Fitting a nanobody to a TetR-family regulator

The surface this nanobody covers is mostly helical, with small alanines among larger nonpolar side chains, a histidine-proline-leucine loop and scattered charged residues. It belongs to a TetR-family transcriptional regulator from Actinomycetes. All structures and outcomes described here are computed predictions, and none has been checked by experiment.

Target sequence: MTVGKALHDDVTDAISAAFFEELAATGYGRLSVDAVAKRAGVGKAAIYRRWPSKQRMAVELTSSVAVSAIDAPDTGSLRGDVRQFLANARAALSHPLALAIIPDLLAEARRNVELAEALLSSVRDPRRASSGDMVARAIERGELPADTDVELCLDFLAGPLYWRLTAINSEPAPDYLDRLTDKIVAAFRA

Starting nanobody: QVQLQESGGGLVQAGGSLRLSCAASGTRMQKWDKGWYRQAPGKEREFVATIWKRSYTMYADSVKGRFTISRDNAKNTVYLQMNSLKPEDTAVYYCAVHAEAISMWLYWGQGTQVTVSS

A model of the two together, with the target as the first chain:
Amino acid sequence: MTVGKALHDDVTDAISAAFFEELAATGYGRLSVDAVAKRAGVGKAAIYRRWPSKQRMAVELTSSVAVSAIDAPDTGSLRGDVRQFLANARAALSHPLALAIIPDLLAEARRNVELAEALLSSVRDPRRASSGDMVARAIERGELPADTDVELCLDFLAGPLYWRLTAINSEPAPDYLDRLTDKIVAAFRA
Amino acid sequence: QVQLQESGGGLVQAGGSLRLSCAASGTRMQKWDKGWYRQAPGKEREFVATIWKRSYTMYADSVKGRFTISRDNAKNTVYLQMNSLKPEDTAVYYCAVHAEAISMWLYWGQGTQVTVSS
């Protein structure tokens, strides 16, 4: 039985946490509202009052409030910015749910247009815009050519660490980020 | 502009306890997950604990049962109670604020040193 006339932040937080834990454990395709409700310690009615379907719940919960304006490094050099970018990404990916959830959401986005659009507008586009400013500053400083392929640069920033931690799925050596930084900076200049 | 200030670090013997604090300003922290990360010498920064908005908590396996994250929304402050400290807990501890558990973009504080001697 649903209790109360207004949605409580604590209940919504419990449902959100349960959703991401279930998502990490089962993947999106096998995720059920029943299992989320059980894990959250609530009735299904509390979930359906907030979101009318599993899809709407997933779209809204995977959308995030990005802290955008100070996220991109500005250390005064391209190498410093790339190194700090990778350090920030590695720290974020050390969160217990991140490596379980992100690859599954990317895979599900290939089959789910609404989820894909939510990830694009809420996460990918703001982060690529911020990283693009980082590359633009390197061009302005003369560290990169004016005709630098910014989109390809952003792919080099995002790709290798993600691949190492997800597809290869092994802890990198202690100096990995320093070595990766050198390779990415060289690739930007090529 | 978000500002995070950590405090409470120091030198402690193995088996001892410390309580870290993180005061935030310039943002409404009730909308964001709050957490602690640490960086040991020669390693990259790693997750320690997070507290979602008001109630749900998660911990790295290495600290479960020993560390407790909590918050005081009136003071816009997050705490990390660290018990049964071990030498491998030696690190700079950073307060972090992120939008959701899966956000890869974080605000960081300046860090506070914790040193655990044998």
């Amino acid at each position: 039985m649903t209790v109360g006339k207004a949605l409580h932040d604590d209940v919504t937080d419990a449902i959100s946490a349960a959703f991401f834990e279930e998502l990490a454990a089962t993947g999106y395709g096998r995720l059920s509202v029943d299992a989320v409700a059980k894990r959250a310690g609530v009735g299904k009615a509390a979930i359906y009052r907030r979101w009318p379907s599993k899809q709407r719940m997933a779209v809204e919960l995977t959308s995030s409030v990005a802290v955008s304006a100070i996220d991109a490094p500005d250390t005064g050099s391209l190498r410093g910015d790339v190194r700090q970018f990778l350090a920030n990404a590695r720290a974020a990916l050390s969160h217990p749910l991140a490596l379980a959830i992100i690859p599954d959401l990317l895979a599900e986005a290939r089959r789910n247009v609404e989820l894909a659009e939510a990830l694009l507008s809420s996460v990918r586009d703001p982060r690529r815009a911020s990283s693009g400013d980082m590359v633009a500053r390197a061009i302005e400083r003369g560290e990169l050519p004016a005709d630098t392929d910014v989109e390809l640069c952003l792919d080099f920033l995002a790709g290798p660490l993600y691949w190492r931690l997800t597809a290869i799925n092994s802890e990198p050596a202690p100096d990995y980020l320093d070595r990766l930084t050198d390779k990415i900076v060289a690739a930007f200049r090529a | 502009q978000v500002q995070l200030q950590e405090s409470g670090g120091g030198l402690v013997q193995a088996g001892g306890s410390l309580r870290l604090s993180c005061a935030a300003s310039g943002t409404r922290m009730q909308k964001w997950d709050k957490g602690w990360y640490r960086q040991a010498p020669g390693k990259e920064r790693e997750f320690v604990a997070t507290i979602w908005k008001r109630s749900y908590t998660m911990y790295a396996d290495s600290v479960k049962g020993r560390f407790t994250i909590s918050r005081d929304n009136a003071k816009n402050t997050v705490y990390l109670q660290m018990n049964s400290l071990k030498p491998e807990d030696t690190a700079v501890y950073y307060c972090a604020v992120h939008a959701e558990a899966i956000s890869m973009w974080l605000y960081w504080g300046q860090g506070t040193q914790v040193t655990v001697s044998s």

Numbering is sequential along each chain and follows no antibody scheme. Substitutions are always in the binder. Each mutant is made from the best design so far and compared with it, and is carried forward only if it ranks better.

The CDR2 mutant W52→T ranks worse than the starting design. The tryptophan lies against target S16, A17 and F20, whereas the mutant cannot be placed reliably on the target. Threonine is probably too small to cover this patch.

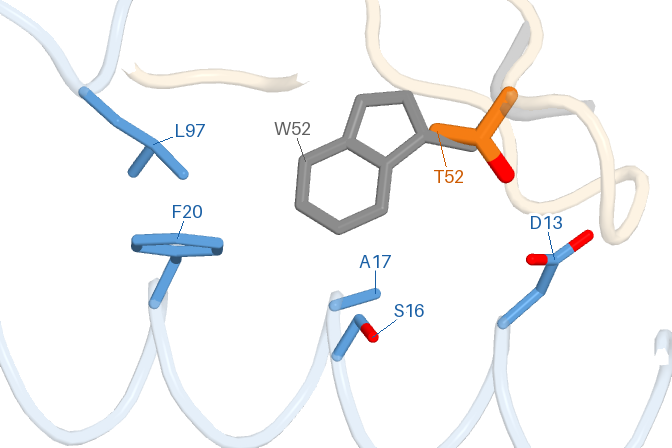
W52→T overlaid on the earlier pose near target S16, A17 and F20, with the old side chain gray, the new one orange and target residues blue. Only one of the repeated predictions is pictured each time, with dashes for its possible hydrogen bonds; some don't hold up in repeat predictions, and the text doesn't count them.

In CDR3, A99→Y/I102→Y also ranks worse. Binder A99 touches target V65, and binder I102 meets target F20, T62 and I101. Tyrosines might crowd these sites, but the mutant's position is too uncertain to tell.

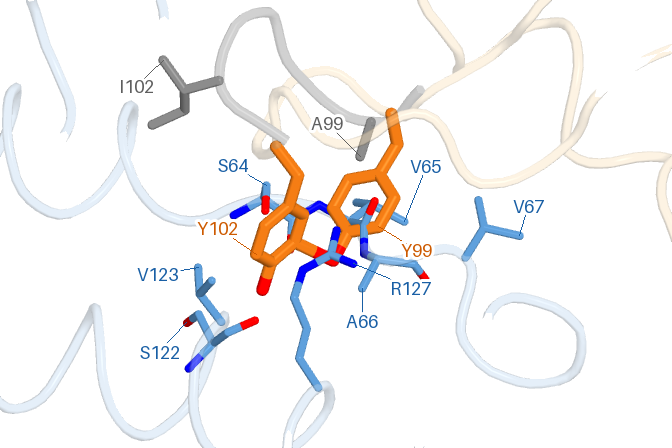
A99→Y/I102→Y on the earlier pose, near target V65, V67 and V123.

W32→F/Y56→E ranks worse and yields no dependable model of the complex. W32, in CDR1, has no lasting target contact, but Y56, in CDR2, rests on target A17 and E21 and hydrogen bonds to the latter. A glutamate here would plausibly be repelled by E21.

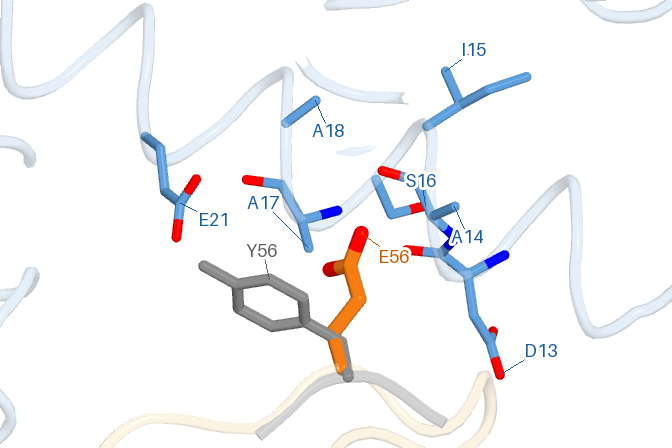
Y56→E on the earlier pose, beside target A17 and E21.

With R54→H/I102→F/M104→D, the design ranks worse. This replaces an arginine that has a backbone hydrogen bond with target D13, enlarges a packed isoleucine, and puts a charge where methionine grazes target N88, A92 and R127. With no trustworthy placement, the cause stays open.

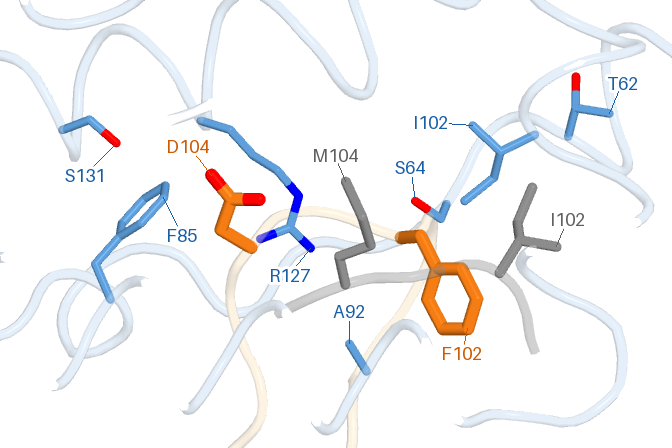
I102→F/M104→D on the earlier pose, near target T62, A92 and R127.

A99→L/I102→N ranks worse, and where it sits is unclear. Leucine adds bulk beside target V65, while asparagine brings a polar amide to the largely nonpolar site at target F20, T62 and I101. Either could be responsible.

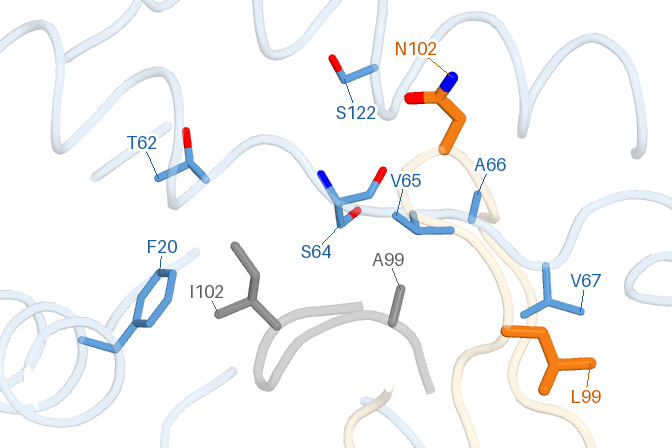
A99→L/I102→N on the earlier pose, near target F20, T62 and V65.

The triple mutant Y56→D/A101→P/W105→K ranks worse. Binder A101 only brushes target H95, but Y56 bonds to target E21, and W105 spreads over target D71, A72, P73 and F85. Trading both aromatic side chains for charges could explain the result, although the new contacts are unresolved.

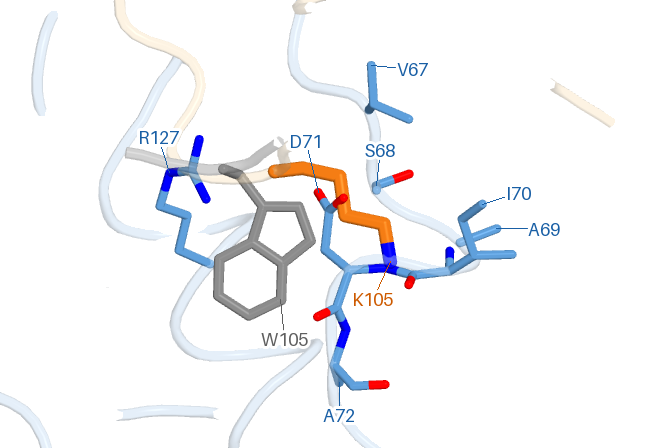
W105→K on the earlier pose, near target I70, D71 and A72.

K53→W/R54→H/W105→I ranks worse as well. It alters two CDR2 residues that contact target D13 and shrinks the broad CDR3 tryptophan. No reliable complex emerges to show which change matters.

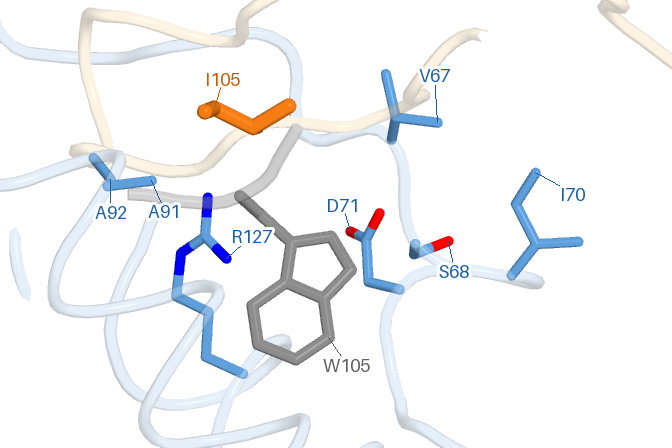
W105→I on the earlier pose, near target I70, D71 and A92.

A101→Q, made alone, ranks worse. Alanine makes only a glancing contact with target H95, so there is little packing to lose. The longer, polar glutamine may be hard to accommodate, though its placement is uncertain.

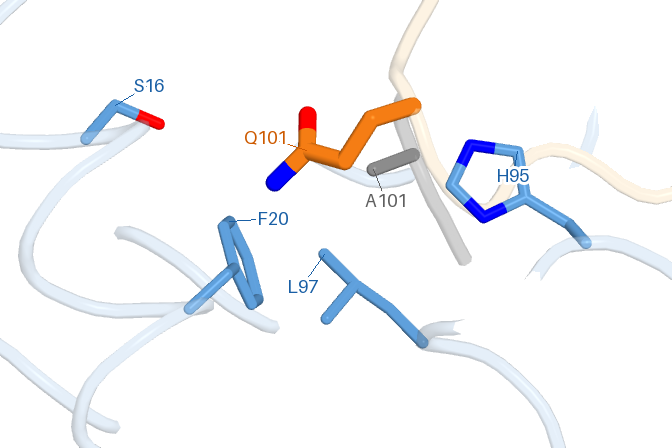
A101→Q with target F20, H95 and L97.

K53→L/S55→T/S103→M ranks about the same, so the starting design stays. Leucine extends the contact at 53 from target D13 to S16 and A17. Position 55 gives up a faint touch on target D10 and D13, and methionine, like serine, only skims target A92. Packing is gained elsewhere, but the hydrogen bonds from binder R54 and Y56 disappear, so gains and losses may cancel.

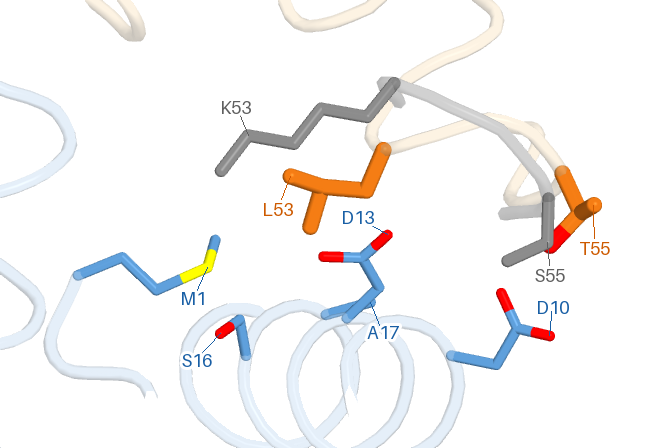
K53→L/S55→T near target D10, D13, S16 and A17.

S103→F ranks better and becomes the best design so far. Where serine hardly reaches target A92, phenylalanine settles against target A98 and I101. Covering these nonpolar side chains probably outweighs the losses nearby, which include the backbone hydrogen bond of binder R54 and the contact of binder I102 with target I101.

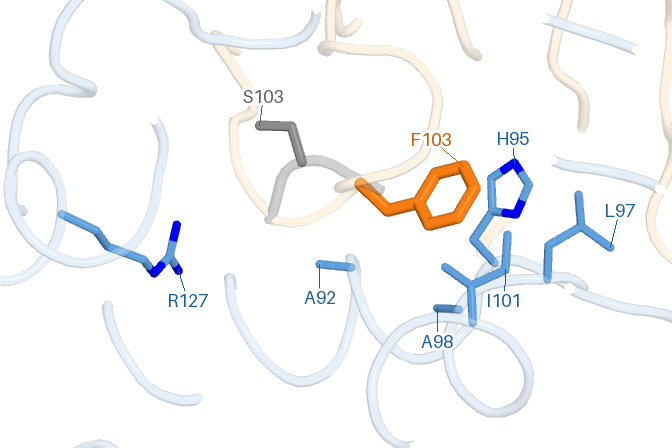
S103→F among target H95, L97, A98 and I101.

Built on that design, F103→M/Y107→F ranks worse. Neither new residue keeps a stable contact. Methionine lets go of target A98 and I101, and phenylalanine lacks the hydroxyl with which tyrosine can bond to the backbone of target A69. Both losses may contribute.

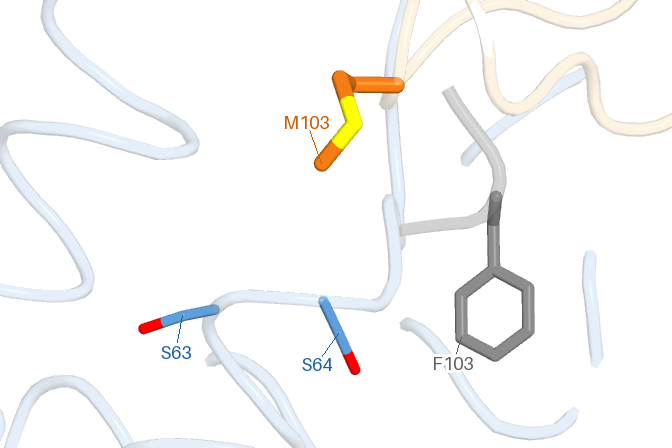
F103→M near target S63 and S64, with the old binder laid onto the new pose.

E100→L/W105→L ranks better, and both substitutions are kept. Going in, binder E100 hydrogen bonds to target S16 and lies against F20, while W105 now covers target I70, V123, P126 and R127. Afterwards L100 has no consistent partner, and binder L105 rests on target A91 and A92. Removing a charge from beside F20 may help, as may fitting leucine to the two alanines, but the effects cannot be separated.

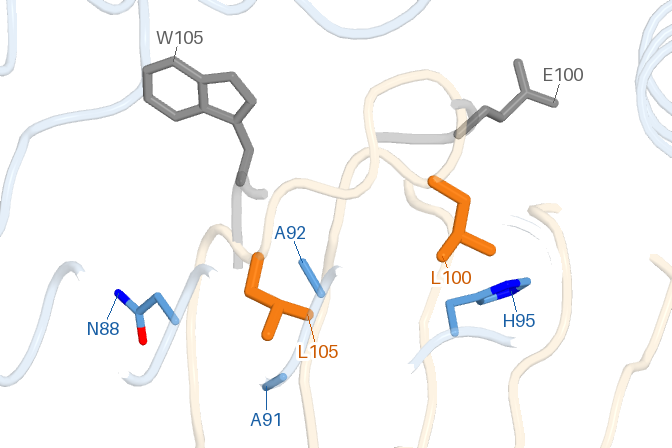
E100→L/W105→L with target N88, A91, A92 and H95, the old binder laid onto the new pose.

W52→S/R54→T/F103→L ranks worse. Serine loses the tryptophan's contact with target F20, while threonine sits closer to target D10 and D13 than arginine does. Binder F103, by now surrounded by target H95, L97, A98, I101 and I102, gives way to a leucine that meets target V65 as the nanobody shifts. Losing two aromatic anchors is a likely cause.

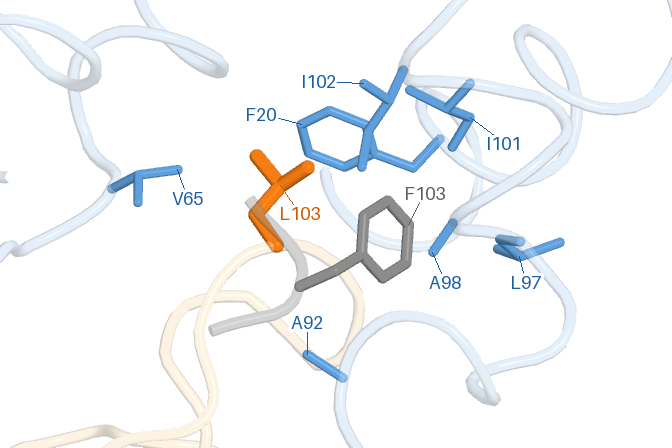
F103→L with target V65, L97, A98 and I101.

Y56→N/I102→V/L106→D ranks far worse, with no credible placement. It removes the tyrosine bonded to target E21, shortens the isoleucine on target V123, and sets a charge near target I70, which the leucine lightly touches. Stripping nonpolar surface from three sites at once may account for the size of the drop.

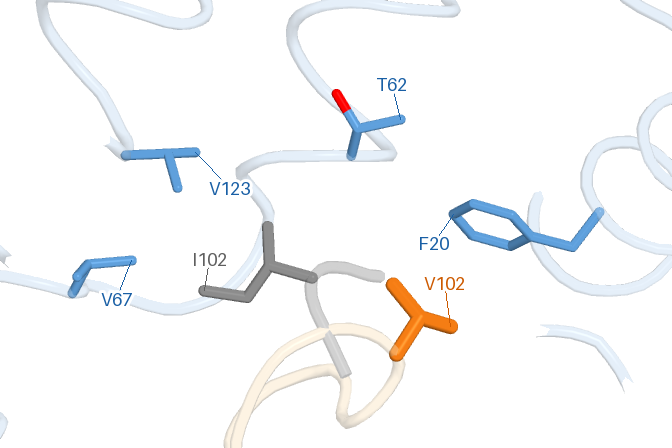
I102→V on the earlier pose, near target F20, T62, V67 and V123.

On its own, L105→A ranks worse. Alanine appears too short to hold the leucine's contacts with target A91 and A92. The effect also spreads along CDR3, as binder A101 leaves target F20 and binder I102 leaves target V123.

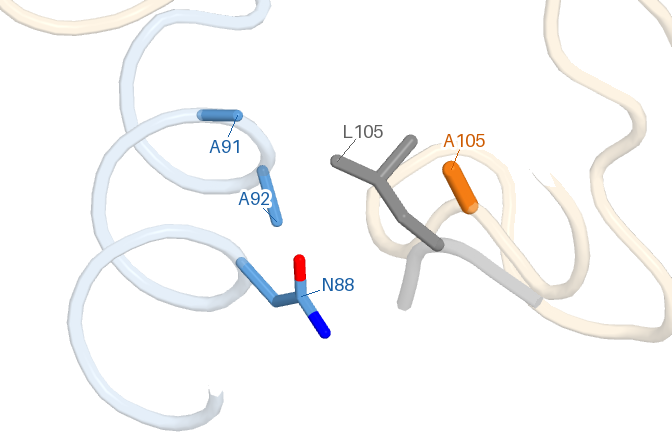
L105→A beside target N88, A91 and A92.

W52→Y ranks worse too. Tryptophan leans on target F20, whereas tyrosine meets A17 instead, and neighboring binder K53 loses target D13. An aromatic ring alone seems insufficient, and the site probably suits the larger indole.

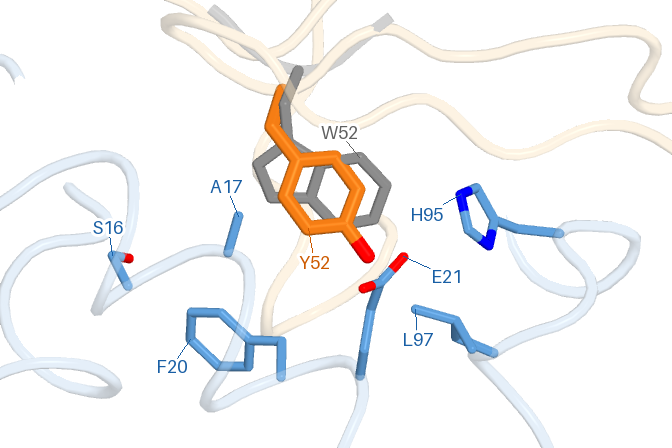
W52→Y near target A17, F20 and L97.

R54→T/A101→P/L105→A ranks better and takes over as the best design so far. Arginine only skirts target D10 and D13, but compact threonine fits against D13, A14 and A17. Alanine at 101 touches target F20 and T62, while proline reaches target F20, L105 and V123 and may stiffen the loop. Binder position 105 gives up target A91 and A92 for a faint touch on I70, yet binder M104 picks up target N88 and A92, and binder I102 gains target R127. Each of these substitutions has appeared in a mutant that ranks worse, so context matters. Since L105→A alone is unfavorable on the same parent, one or both of its partners presumably compensate.

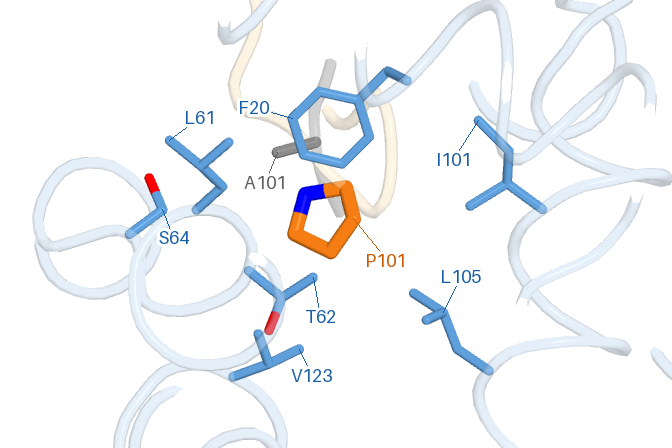
A101→P among target F20, T62, L105 and V123.

W52→F/Y56→R/M104→Y ranks far worse. The nanobody shifts, and position 52 keeps target L97 but trades A17 and F20 for E21. Arginine still touches target E21, but without the hydrogen bond, and it approaches the like charge of target R39. Tyrosine at 104 exchanges target I70 and A92 for A69 and A89 and hydrogen bonds to R127. That bond apparently cannot offset the possible repulsion and lost packing, which includes that of binder P101 on target L105 and V123.

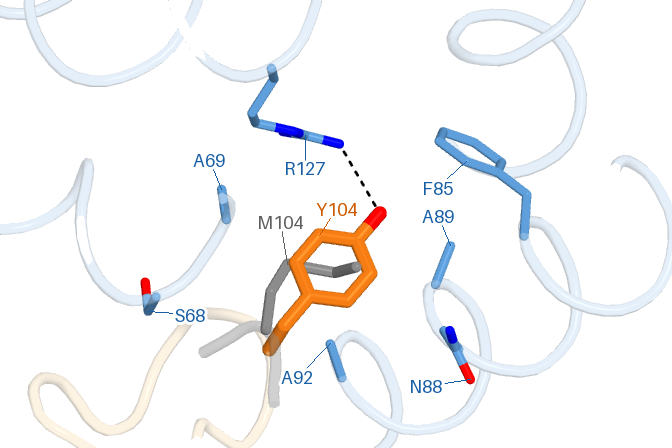
M104→Y near target A69, N88, A89 and R127.

The best design overall is therefore R54→T/E100→L/A101→P/S103→F/W105→A. It ranks far better than the start, and its interface is predicted with confidence.

Final nanobody: QVQLQESGGGLVQAGGSLRLSCAASGTRMQKWDKGWYRQAPGKEREFVATIWKTSYTMYADSVKGRFTISRDNAKNTVYLQMNSLKPEDTAVYYCAVHALPIFMALYWGQGTQVTVSS

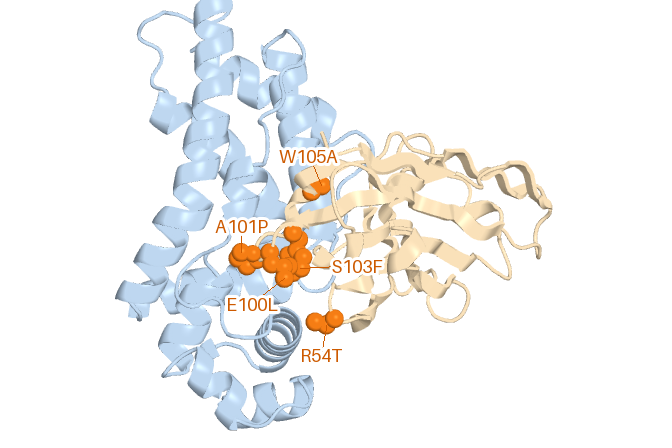
The whole final complex, with the target pale blue, the binder pale orange and the side chains that differ from the start as orange spheres.

Against this target, the predictions favor a largely nonpolar CDR3. Phenylalanine at binder 103, against target A92, H95, L97, A98 and I101, has the clearest support, because it improves the rank as a single substitution. Around it, binder L100 and P101 cover target F20, binder I102 meets target V67, V123 and R127, and M104 lies on target I70, N88 and A92. Evidence for these comes only from combined changes. Alanine at binder 105 is favored only alongside T54 and P101.

In CDR2, the models prefer tryptophan at 52 over target A17, F20 and L97, and tyrosine at 56 bonded to target E21, with a small threonine fitting at 54. The framework contributes too, although it is never varied: binder E44 forms a salt bridge with target R83, F47 lies along target S94 to P96, and Y37 and W108 meet target A91.

The predictions argue against shrinking binder W52 or placing glutamine at 101. More tentatively, since the changes come in groups, they disfavor charged or small polar residues at 56, bulk at 99, aromatic or polar replacements at 102, new charges at 104 to 106, and loss of the ring at 103.